Target, a WXG100 family type VII secretion target from Nocardia, possibly a single domain: MSTADDLRQELHALSLERSRLRQIDVVLTDMLDAASAVQRSKGYVNDAAEREKLRHWDEVHASVWNEQWAASDRERDTFDRYFVESTAEARRRIASQSREVREISARVERSR

Starting binder, a nanobody numbered sequentially rather than by an antibody scheme: QVQLVESGGGVVQTGDSLMLSCTVSGHVFGFYPAGWFRQTPRKQREFVAAIRPFSGSTIYGNSVKGRFTVSRDNAKNMVYLRMNSLKPEDTAVYFCAVIGPPFAPYLRESNVAYWGQGTQVTVSS

In silico complex, binder last:
Amino acid sequence: MSTADDLRQELHALSLERSRLRQIDVVLTDMLDAASAVQRSKGYVNDAAEREKLRHWDEVHASVWNEQWAASDRERDTFDRYFVESTAEARRRIASQSREVREISARVERSR
Amino acid sequence: QVQLVESGGGVVQTGDSLMLSCTVSGHVFGFYPAGWFRQTPRKQREFVAAIRPFSGSTIYGNSVKGRFTVSRDNAKNMVYLRMNSLKPEDTAVYFCAVIGPPFAPYLRESNVAYWGQGTQVTVSS
């Protein structure tokens, strides 16, 4: 497989990871929103156990945020590399085809 | 209803530090993530940093990680951005932001419920 093909496969895997992390984030967001709804409407949290529960799930959600940013960075970096490699391959192909055409043209002129 | 007022912007030199402050009106500030975005004339607003309301966990954009520190004071309804080792590339209008409910899965401009008016930071060569 070419380097560009390897990078394309990696991009597909990263896209699947991005989708998985997004689904987890949505669930955690809904849970945290629901768990804090009453306290949010009051403007305070009365109970130390309730505060710790909110802190814990907020920390879990924060770790998913960090994973999403890391995955997004890897995907962007991988795409940039893919773009460079696929462009370089296309340029090499065009140059080879141009040389081939000139060689054919020269051969035709010599055989007249 | 909710108002955000940034302060602390200005003109500094490469390598300098600067601290931005944002005062948020409203008694529910402590329930929402808050942070900072920035904008240059040719680009969409770029995520800079955010801090979670309950855990205090932070997240940073890659271009500022290790140089900038976001913090909050829920008792004072304030969020801060300490910017160290400033570069000309950090020149932008900096916006304070509160991320609103429902909290979306990404820290995107579209998920911000309230924006400040912005404060200019200019970093000279």

The site is helical, with the target's Trp65 and Trp69 among many charged residues. The binder's CDR1 loop lies near the target's Arg40, CDR2 gathers around its Asp58, and CDR3 reaches its Asp25 and Thr29. Every structure and binding outcome here is computed, not measured. Each mutant edits the binder of the current lead, initially the starting design.

## Position 106

Would Tyr106 to Gly, in CDR3, make the binder hold more firmly? Yes, the prediction says, and this mutant becomes the current lead. The tyrosine only grazes the target's Arg18, Arg22 and Gln68, whereas glycine makes a backbone hydrogen bond to its Asp25. Removing the ring may let the loop settle closer, although the binder's Phe103 leaves the target's Trp65.

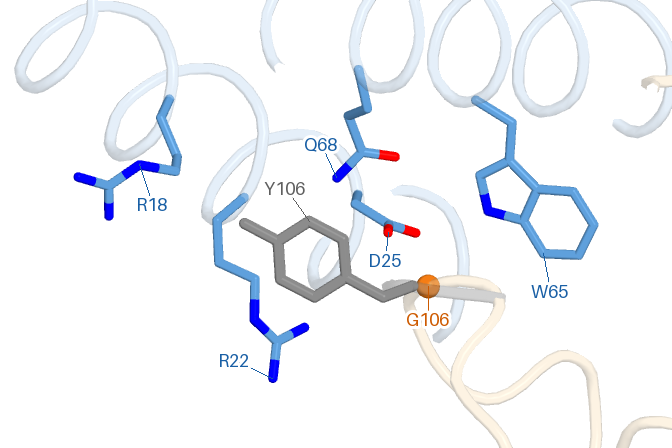
Tyr106 to Gly near the target's Arg22 and Asp25, with the old side chain gray, the new orange and target residues blue. Here and below, any dashes link polar atoms that lie close in one sampled model; the discussion ignores those that don't recur across predictions.

## Position 31

Should Phe31 to Leu, in CDR1, raise or lower binding? It is expected to lower it sharply. The phenylalanine rests against the target's Gln39, Arg40, Gly43, Tyr44 and Val45, while the mutant cannot be placed reliably. Leucine is also hydrophobic but may cover this patch less well than a flat ring.

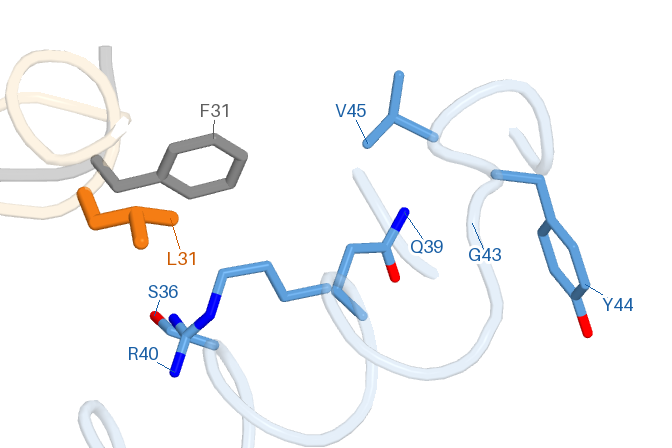
Phe31 to Leu beside the target's Gln39, Arg40 and Tyr44.

## Positions 104, 105 and 107

Do Ala104 to Gly, Pro105 to Ile and Leu107 to Phe make a better binder or a worse one? Far worse, by prediction, with no dependable pose. In the current lead, Pro105 lies against the target's Arg22, Asp25 and Thr29, and Leu107 against its Trp65. Adding glycine while removing proline could loosen CDR3, though the edits cannot be judged separately.

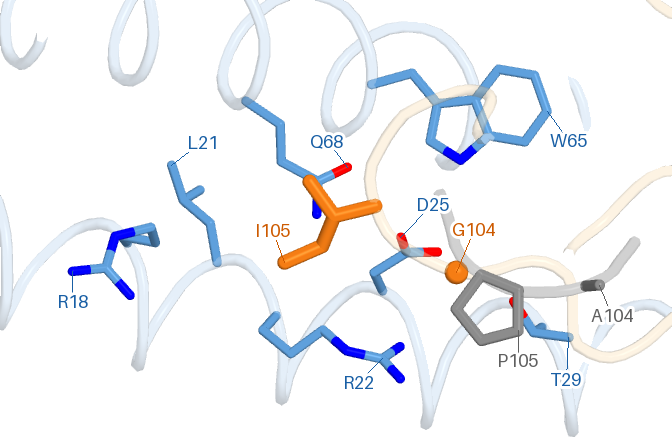
Pro105 to Ile and Ala104 to Gly, overlaid on the lead's pose near the target's Arg22, Asp25 and Thr29.

## Position 103

Does Phe103 to Lys leave binding intact or change it? The predicted change is for the worse. This CDR3 ring touches the target's Thr29 and Leu32, and its backbone hydrogen-bonds to Thr29. Lysine finds no lasting partner here, and new packing between the binder's Ile99 and the target's Trp65 apparently fails to compensate.

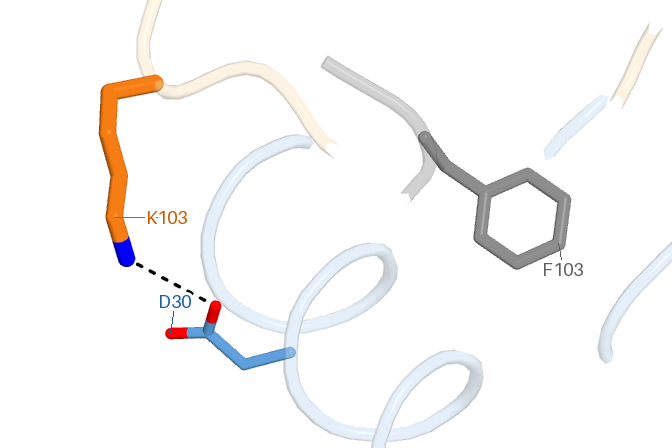
Phe103 to Lys near the target's Asp30, with the old binder overlaid on the new pose.

## Positions 31, 55 and 59

How do Phe31 to Leu, Ser55 to Phe and Ile59 to Ser alter recognition? Modelled recognition worsens greatly, and the pose becomes uncertain. In CDR2, the edits remove a hydroxyl that bonds to the target's Asp58 and a hydrophobic side chain covering its Trp65 and Trp69. Leu31 is already damaging alone, so the cost of the others is unknown.

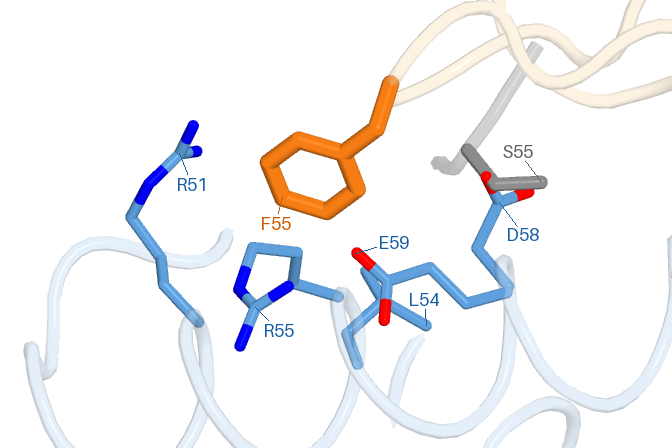
Ser55 to Phe beside the target's Asp58 and Glu59.

## Positions 32, 54 and 107

Is binding diminished by Tyr32 to Trp, Phe54 to Leu and Leu107 to Phe? Yes, predicted binding falls steeply, and no convincing complex emerges. The original side chains meet the target's Arg40, its Leu54 and Asp58, and its Trp65, respectively. All the replacements can pack, so shape may matter more than hydrophobicity alone.

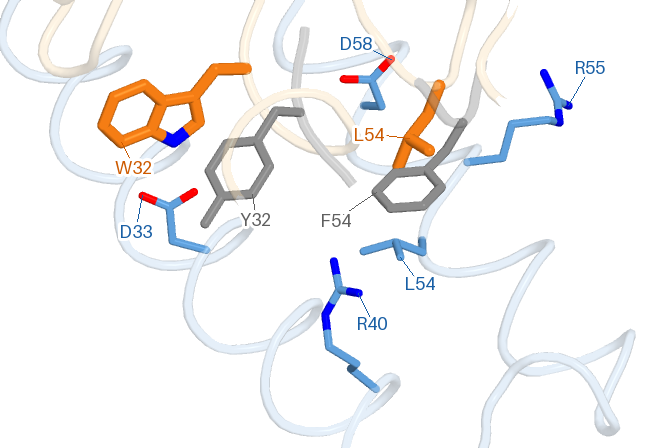
Phe54 to Leu and Tyr32 to Trp near the target's Arg40, Leu54 and Asp58.

## Positions 31, 32 and 55

Would Phe31 to Trp, Tyr32 to Glu and Ser55 to His tighten the hold? No, the computed hold is much weaker, with no trustworthy placement. Glutamate might seem suited to the target's Arg40, which Tyr32 touches. Any benefit could be hidden by the larger ring at 31 or by histidine crowding the target's Asp58.

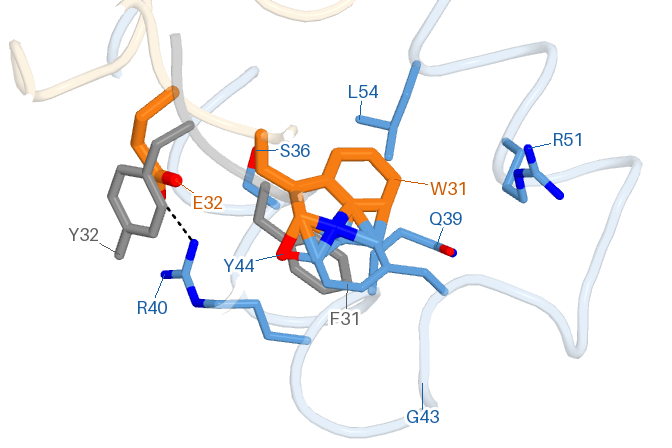
Phe31 to Trp and Tyr32 to Glu around the target's Gln39, Arg40 and Tyr44.

## Positions 33, 53 and 104

Should Pro33 to Asp, Pro53 to Gly and Ala104 to Ser raise or lower binding? Most likely they lower it greatly, and the modelled pose is unreliable. The binder's Pro33 sits against the target's Trp65, a poor setting for a negative charge. The other residues make only glancing contact, but losing both prolines may relax CDR1 and CDR2.

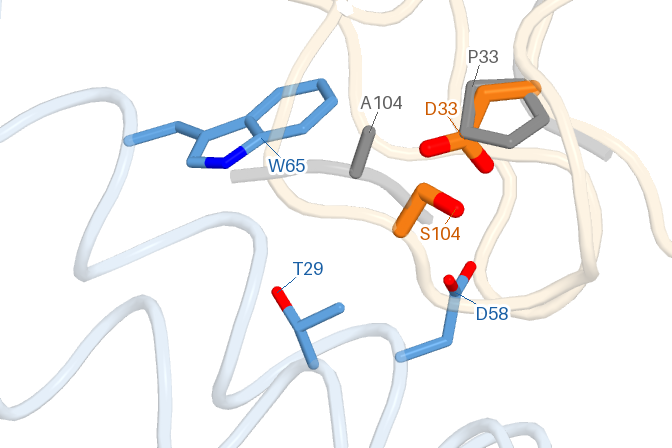
Ala104 to Ser and Pro33 to Asp, overlaid on the lead's pose near the target's Thr29 and Trp65.

## Positions 32, 105 and 107

Is the binder better or worse with Tyr32 to Leu, Pro105 to Ala and Leu107 to Ile? It is predicted to be much worse, without a credible pose. These modest edits reshape side chains resting on the target's Arg40, Asp25 and Trp65, respectively. Small losses of fit may add up.

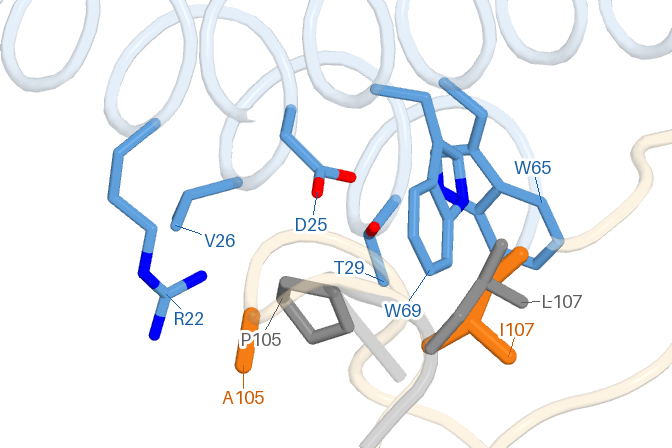
Pro105 to Ala and Leu107 to Ile, overlaid on the lead's pose near the target's Asp25 and Trp65.

## Positions 52, 55 and 103

Do Arg52 to Lys, Ser55 to Asn and Phe103 to Tyr leave binding intact? No, predicted binding drops heavily and the placement is doubtful. In CDR2, Arg52 forms a salt bridge with the target's Asp58, hydrogen-bonds to its His61 and lies against its Trp65. Lysine keeps the charge but lacks arginine's flat, branched tip, one possible cause in this combination.

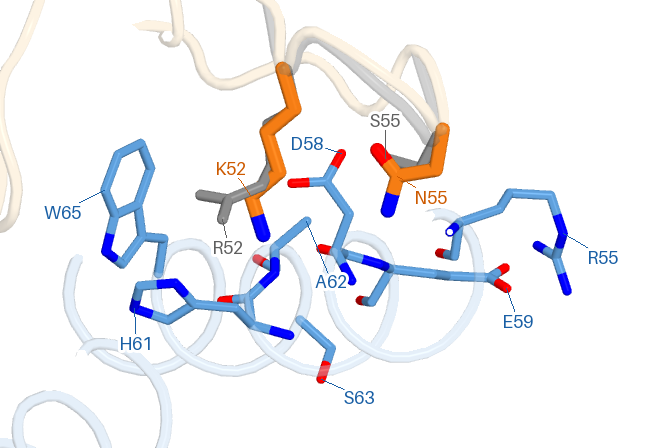
Arg52 to Lys and Ser55 to Asn, overlaid on the lead's pose around the target's Asp58 and His61.

## Position 54

How does Phe54 to His alter recognition? It worsens greatly in the prediction. Yet histidine keeps the packing against the target's Leu54 and Asp58, and the backbone bond to Asp58. Elsewhere, the binder's Phe31 trades the target's Gly43 and Val45 for Ser36, and the binder's Ile59 leaves the target's Asn66. These shifts hardly explain so large a drop; the more polar ring may suit this spot poorly.

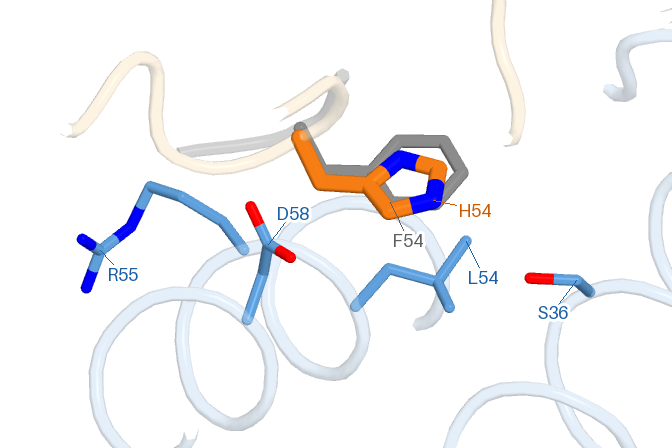
Phe54 to His beside the target's Leu54 and Asp58.

## Positions 31, 53 and 103

Is binding diminished by Phe31 to Ser, Pro53 to Met and Phe103 to Ile? Yes, according to the prediction, and the binder docks differently. Ser31 leaves the patch around the target's Arg40 for its Leu32 and Asp33, while Met53 makes only light contact. Ile103 gives up the target's Thr29 and Leu32 for a backbone bond to its Arg18. The new contacts seem not to replace the lost aromatic packing.

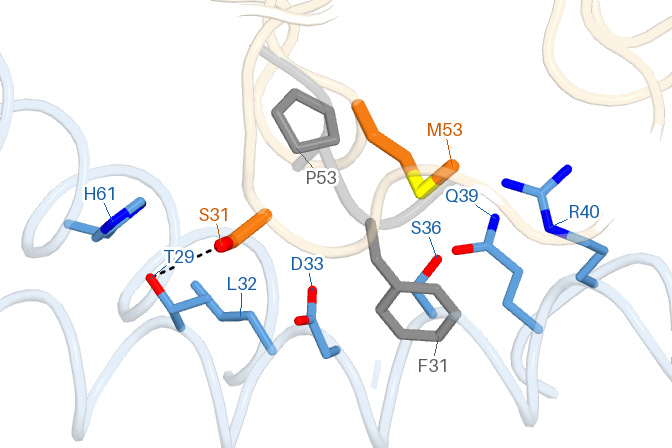
Phe31 to Ser and Pro53 to Met near the target's Leu32, Asp33 and Ser36, with the old binder overlaid on the new pose.

## Positions 34, 58 and 104

Would Ala34 to Leu, Thr58 to Ala and Ala104 to Gly give a firmer hold? No, the modelled hold is far weaker and the pose unresolved. The binder's Ala34 has no stable contact, and the other residues only brush the target. Contacts do not explain this result, though leucine might disturb the nanobody's own packing.

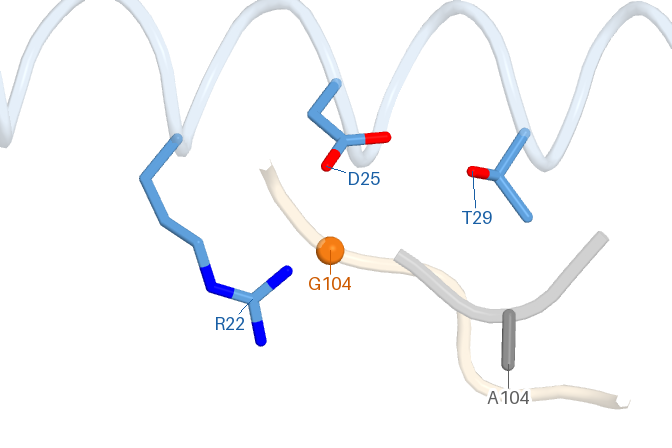
Ala104 to Gly, overlaid on the lead's pose near the target's Asp25 and Thr29.

## Positions 54, 55 and 102

Should Phe54 to Asn, Ser55 to His and Pro102 to Tyr raise or lower binding? They are expected to lower it severely, leaving no reliable pose. Pro102, in CDR3, scarcely meets the target, but Phe54 and Ser55 both hold its Asp58. A polar residue at 54 and added bulk at 55 could undo that arrangement.

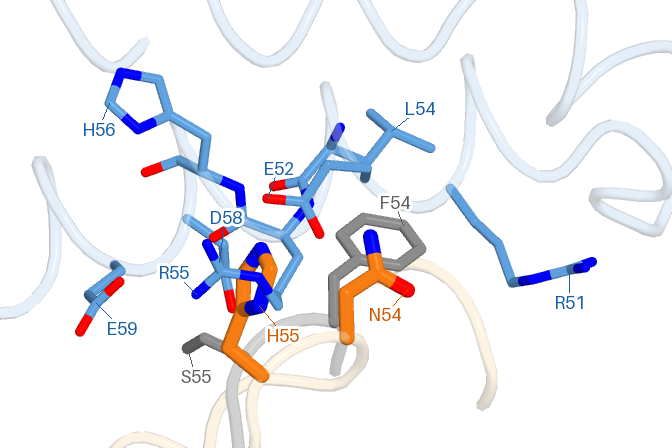
Phe54 to Asn and Ser55 to His, overlaid on the lead's pose near the target's Leu54 and Asp58.

## Positions 58, 103 and 106

Do Thr58 to Ser, Phe103 to Leu and Gly106 to Phe make a better binder or a worse one? A far worse one is predicted, and its placement is uncertain. A ring returns at 106, possibly obstructing the backbone bond to the target's Asp25, while the ring against its Thr29 and Leu32 disappears.

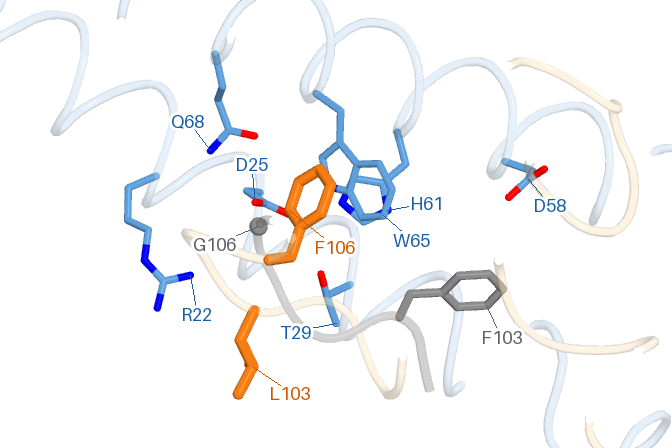
Phe103 to Leu and Gly106 to Phe, overlaid on the lead's pose near the target's Asp25 and Thr29.

## Positions 59, 102 and 103

Do Ile59 to Phe, Pro102 to Gly and Phe103 to Lys leave binding intact or change it? The predicted change is for the better, and this mutant becomes the current lead. Phe59 keeps the target's Trp65 and Trp69 and exchanges Asn66 for Ala62, plausibly a good aromatic fit. Gly102 touches only lightly, and Lys103 lies against the target's Arg22 despite their like charges.

Elsewhere, the binder's Phe54 gains the target's Leu32, while the binder's Leu107 leaves Trp65. Since Lys103 hurts alone, its companions presumably offset or accommodate it, but neither is isolated.

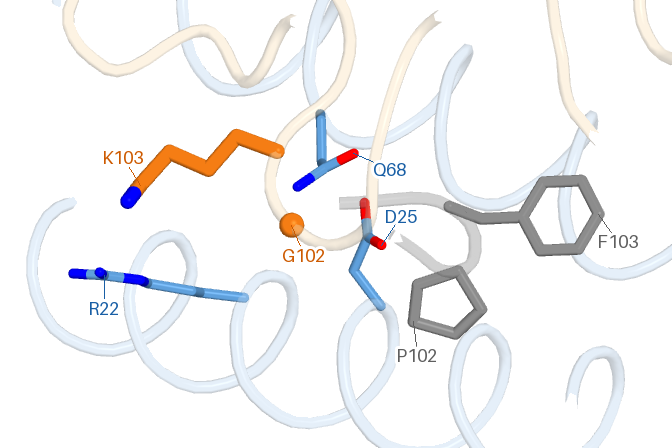
Phe103 to Lys and Pro102 to Gly near the target's Arg22 and Asp25, with the old binder overlaid on the new pose.

## Positions 31, 52 and 54

How do Phe31 to Leu, Arg52 to Tyr and Phe54 to Arg alter recognition? Computed recognition deteriorates badly, with no convincing pose. Tyrosine cannot make the salt bridge to the target's Asp58, and arginine at 54 puts charge where a ring meets the target's Leu32 and Leu54. The previously harmful Leu31 may contribute too.

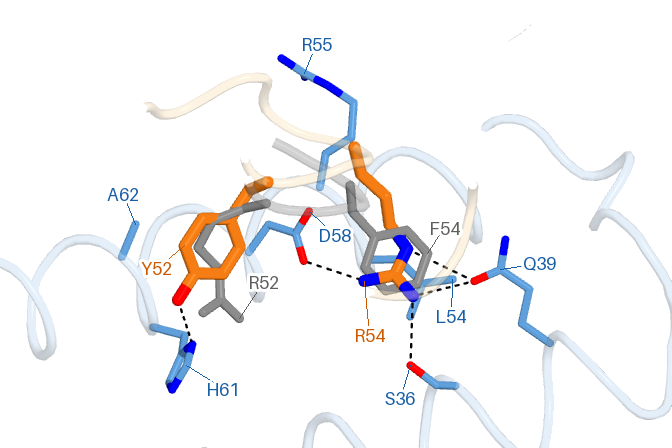
Phe54 to Arg and Arg52 to Tyr around the target's Leu54, Asp58 and His61.

## Positions 32, 52 and 104

Is binding diminished by Tyr32 to Met, Arg52 to Phe and Ala104 to Val? Yes, greatly in the prediction, and the mutant finds no dependable placement. Nonpolar side chains replace Tyr32, now hydrogen-bonded to the target's Asp33, and Arg52, the partner of its Asp58. Valine may also crowd the spot where Ala104 now nestles against the target's Trp65, Gln68 and Trp69.

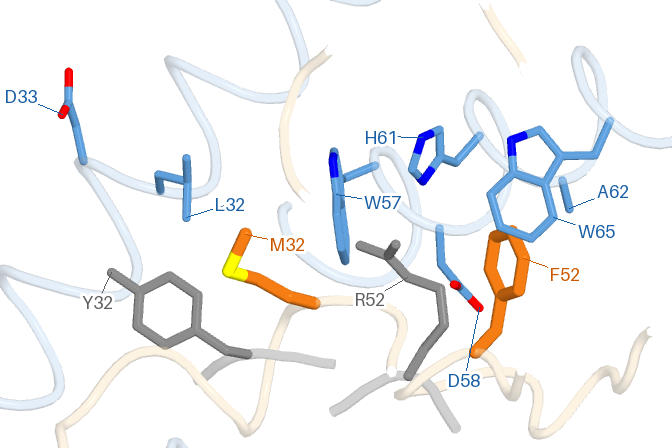
Arg52 to Phe and Tyr32 to Met near the target's Asp33, Asp58 and His61.

## Positions 28, 105 and 111

Would Val28 to Thr, Pro105 to Asp and Asn111 to Ser make the binder hold more firmly? Yes, by prediction, and this mutant becomes the current lead. The pose shifts. Pro105 lies on the target's Trp65 and Trp69, whereas Asp105 forms a salt bridge with its Arg22 and a backbone bond to its Asp25. Thr28, in CDR1, skims the target's Arg40, and position 111 in CDR3 still has no steady contact. The salt bridge is an appealing explanation, but the edits are tested only together.

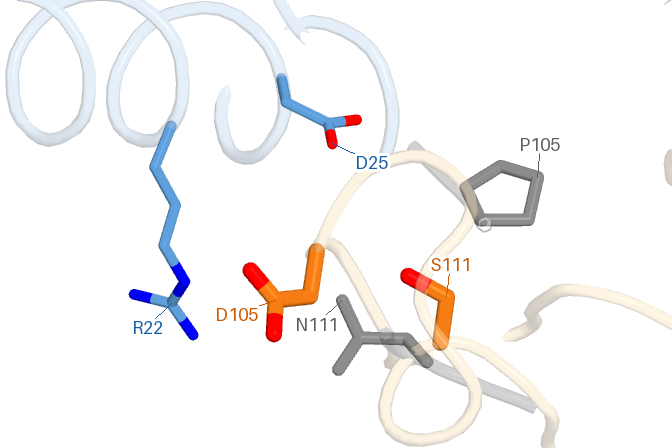
Pro105 to Asp and Asn111 to Ser, with the target's Arg22 and Asp25 and the old binder overlaid on the new pose.

## What the target wants

The best design carries Val28 to Thr, Ile59 to Phe, Pro102 to Gly, Phe103 to Lys, Pro105 to Asp, Tyr106 to Gly and Asn111 to Ser. It is predicted to bind far better than the start, with a confidently modelled interface.

Final sequence: QVQLVESGGGVVQTGDSLMLSCTVSGHTFGFYPAGWFRQTPRKQREFVAAIRPFSGSTFYGNSVKGRFTVSRDNAKNMVYLRMNSLKPEDTAVYFCAVIGPGKADGLRESSVAYWGQGTQVTVSS

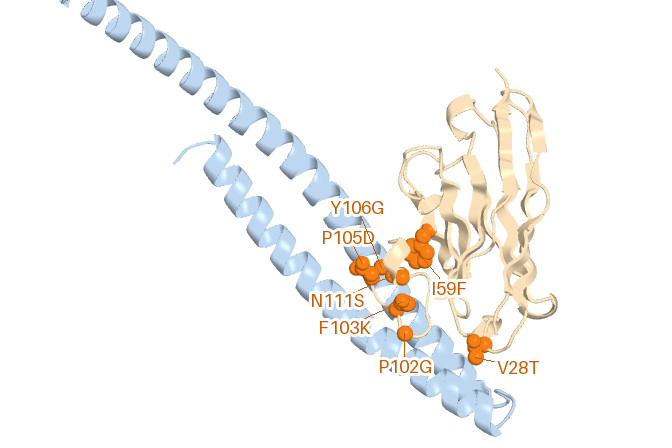
The final complex, with the target pale blue, the binder pale orange and side chains that differ from the start as orange spheres.

The predictions favor keeping phenylalanine at binder positions 31 and 54, where single substitutions are very costly. In the final pose, Phe31 covers the target's Leu32, Ala35, Ser36 and Gln39, and both rings reach its Leu54. They also favor Arg52 and a small hydroxyl at 55 around the target's Asp58, and Tyr32 bonding to its Asp33, although these positions change only in combinations.

The target's Trp65 and Trp69 appear to want nonpolar company, supplied by the binder's Pro33, Phe47, Phe59, Ile99 and Leu107. Near the target's Arg22 and Asp25, the predictions favor small CDR3 residues with accessible backbones, especially Gly106, alongside an acidic residue at 105. They disfavor leucine at 31, histidine at 54, a ring at 106, and lysine at 103 without its accompanying edits.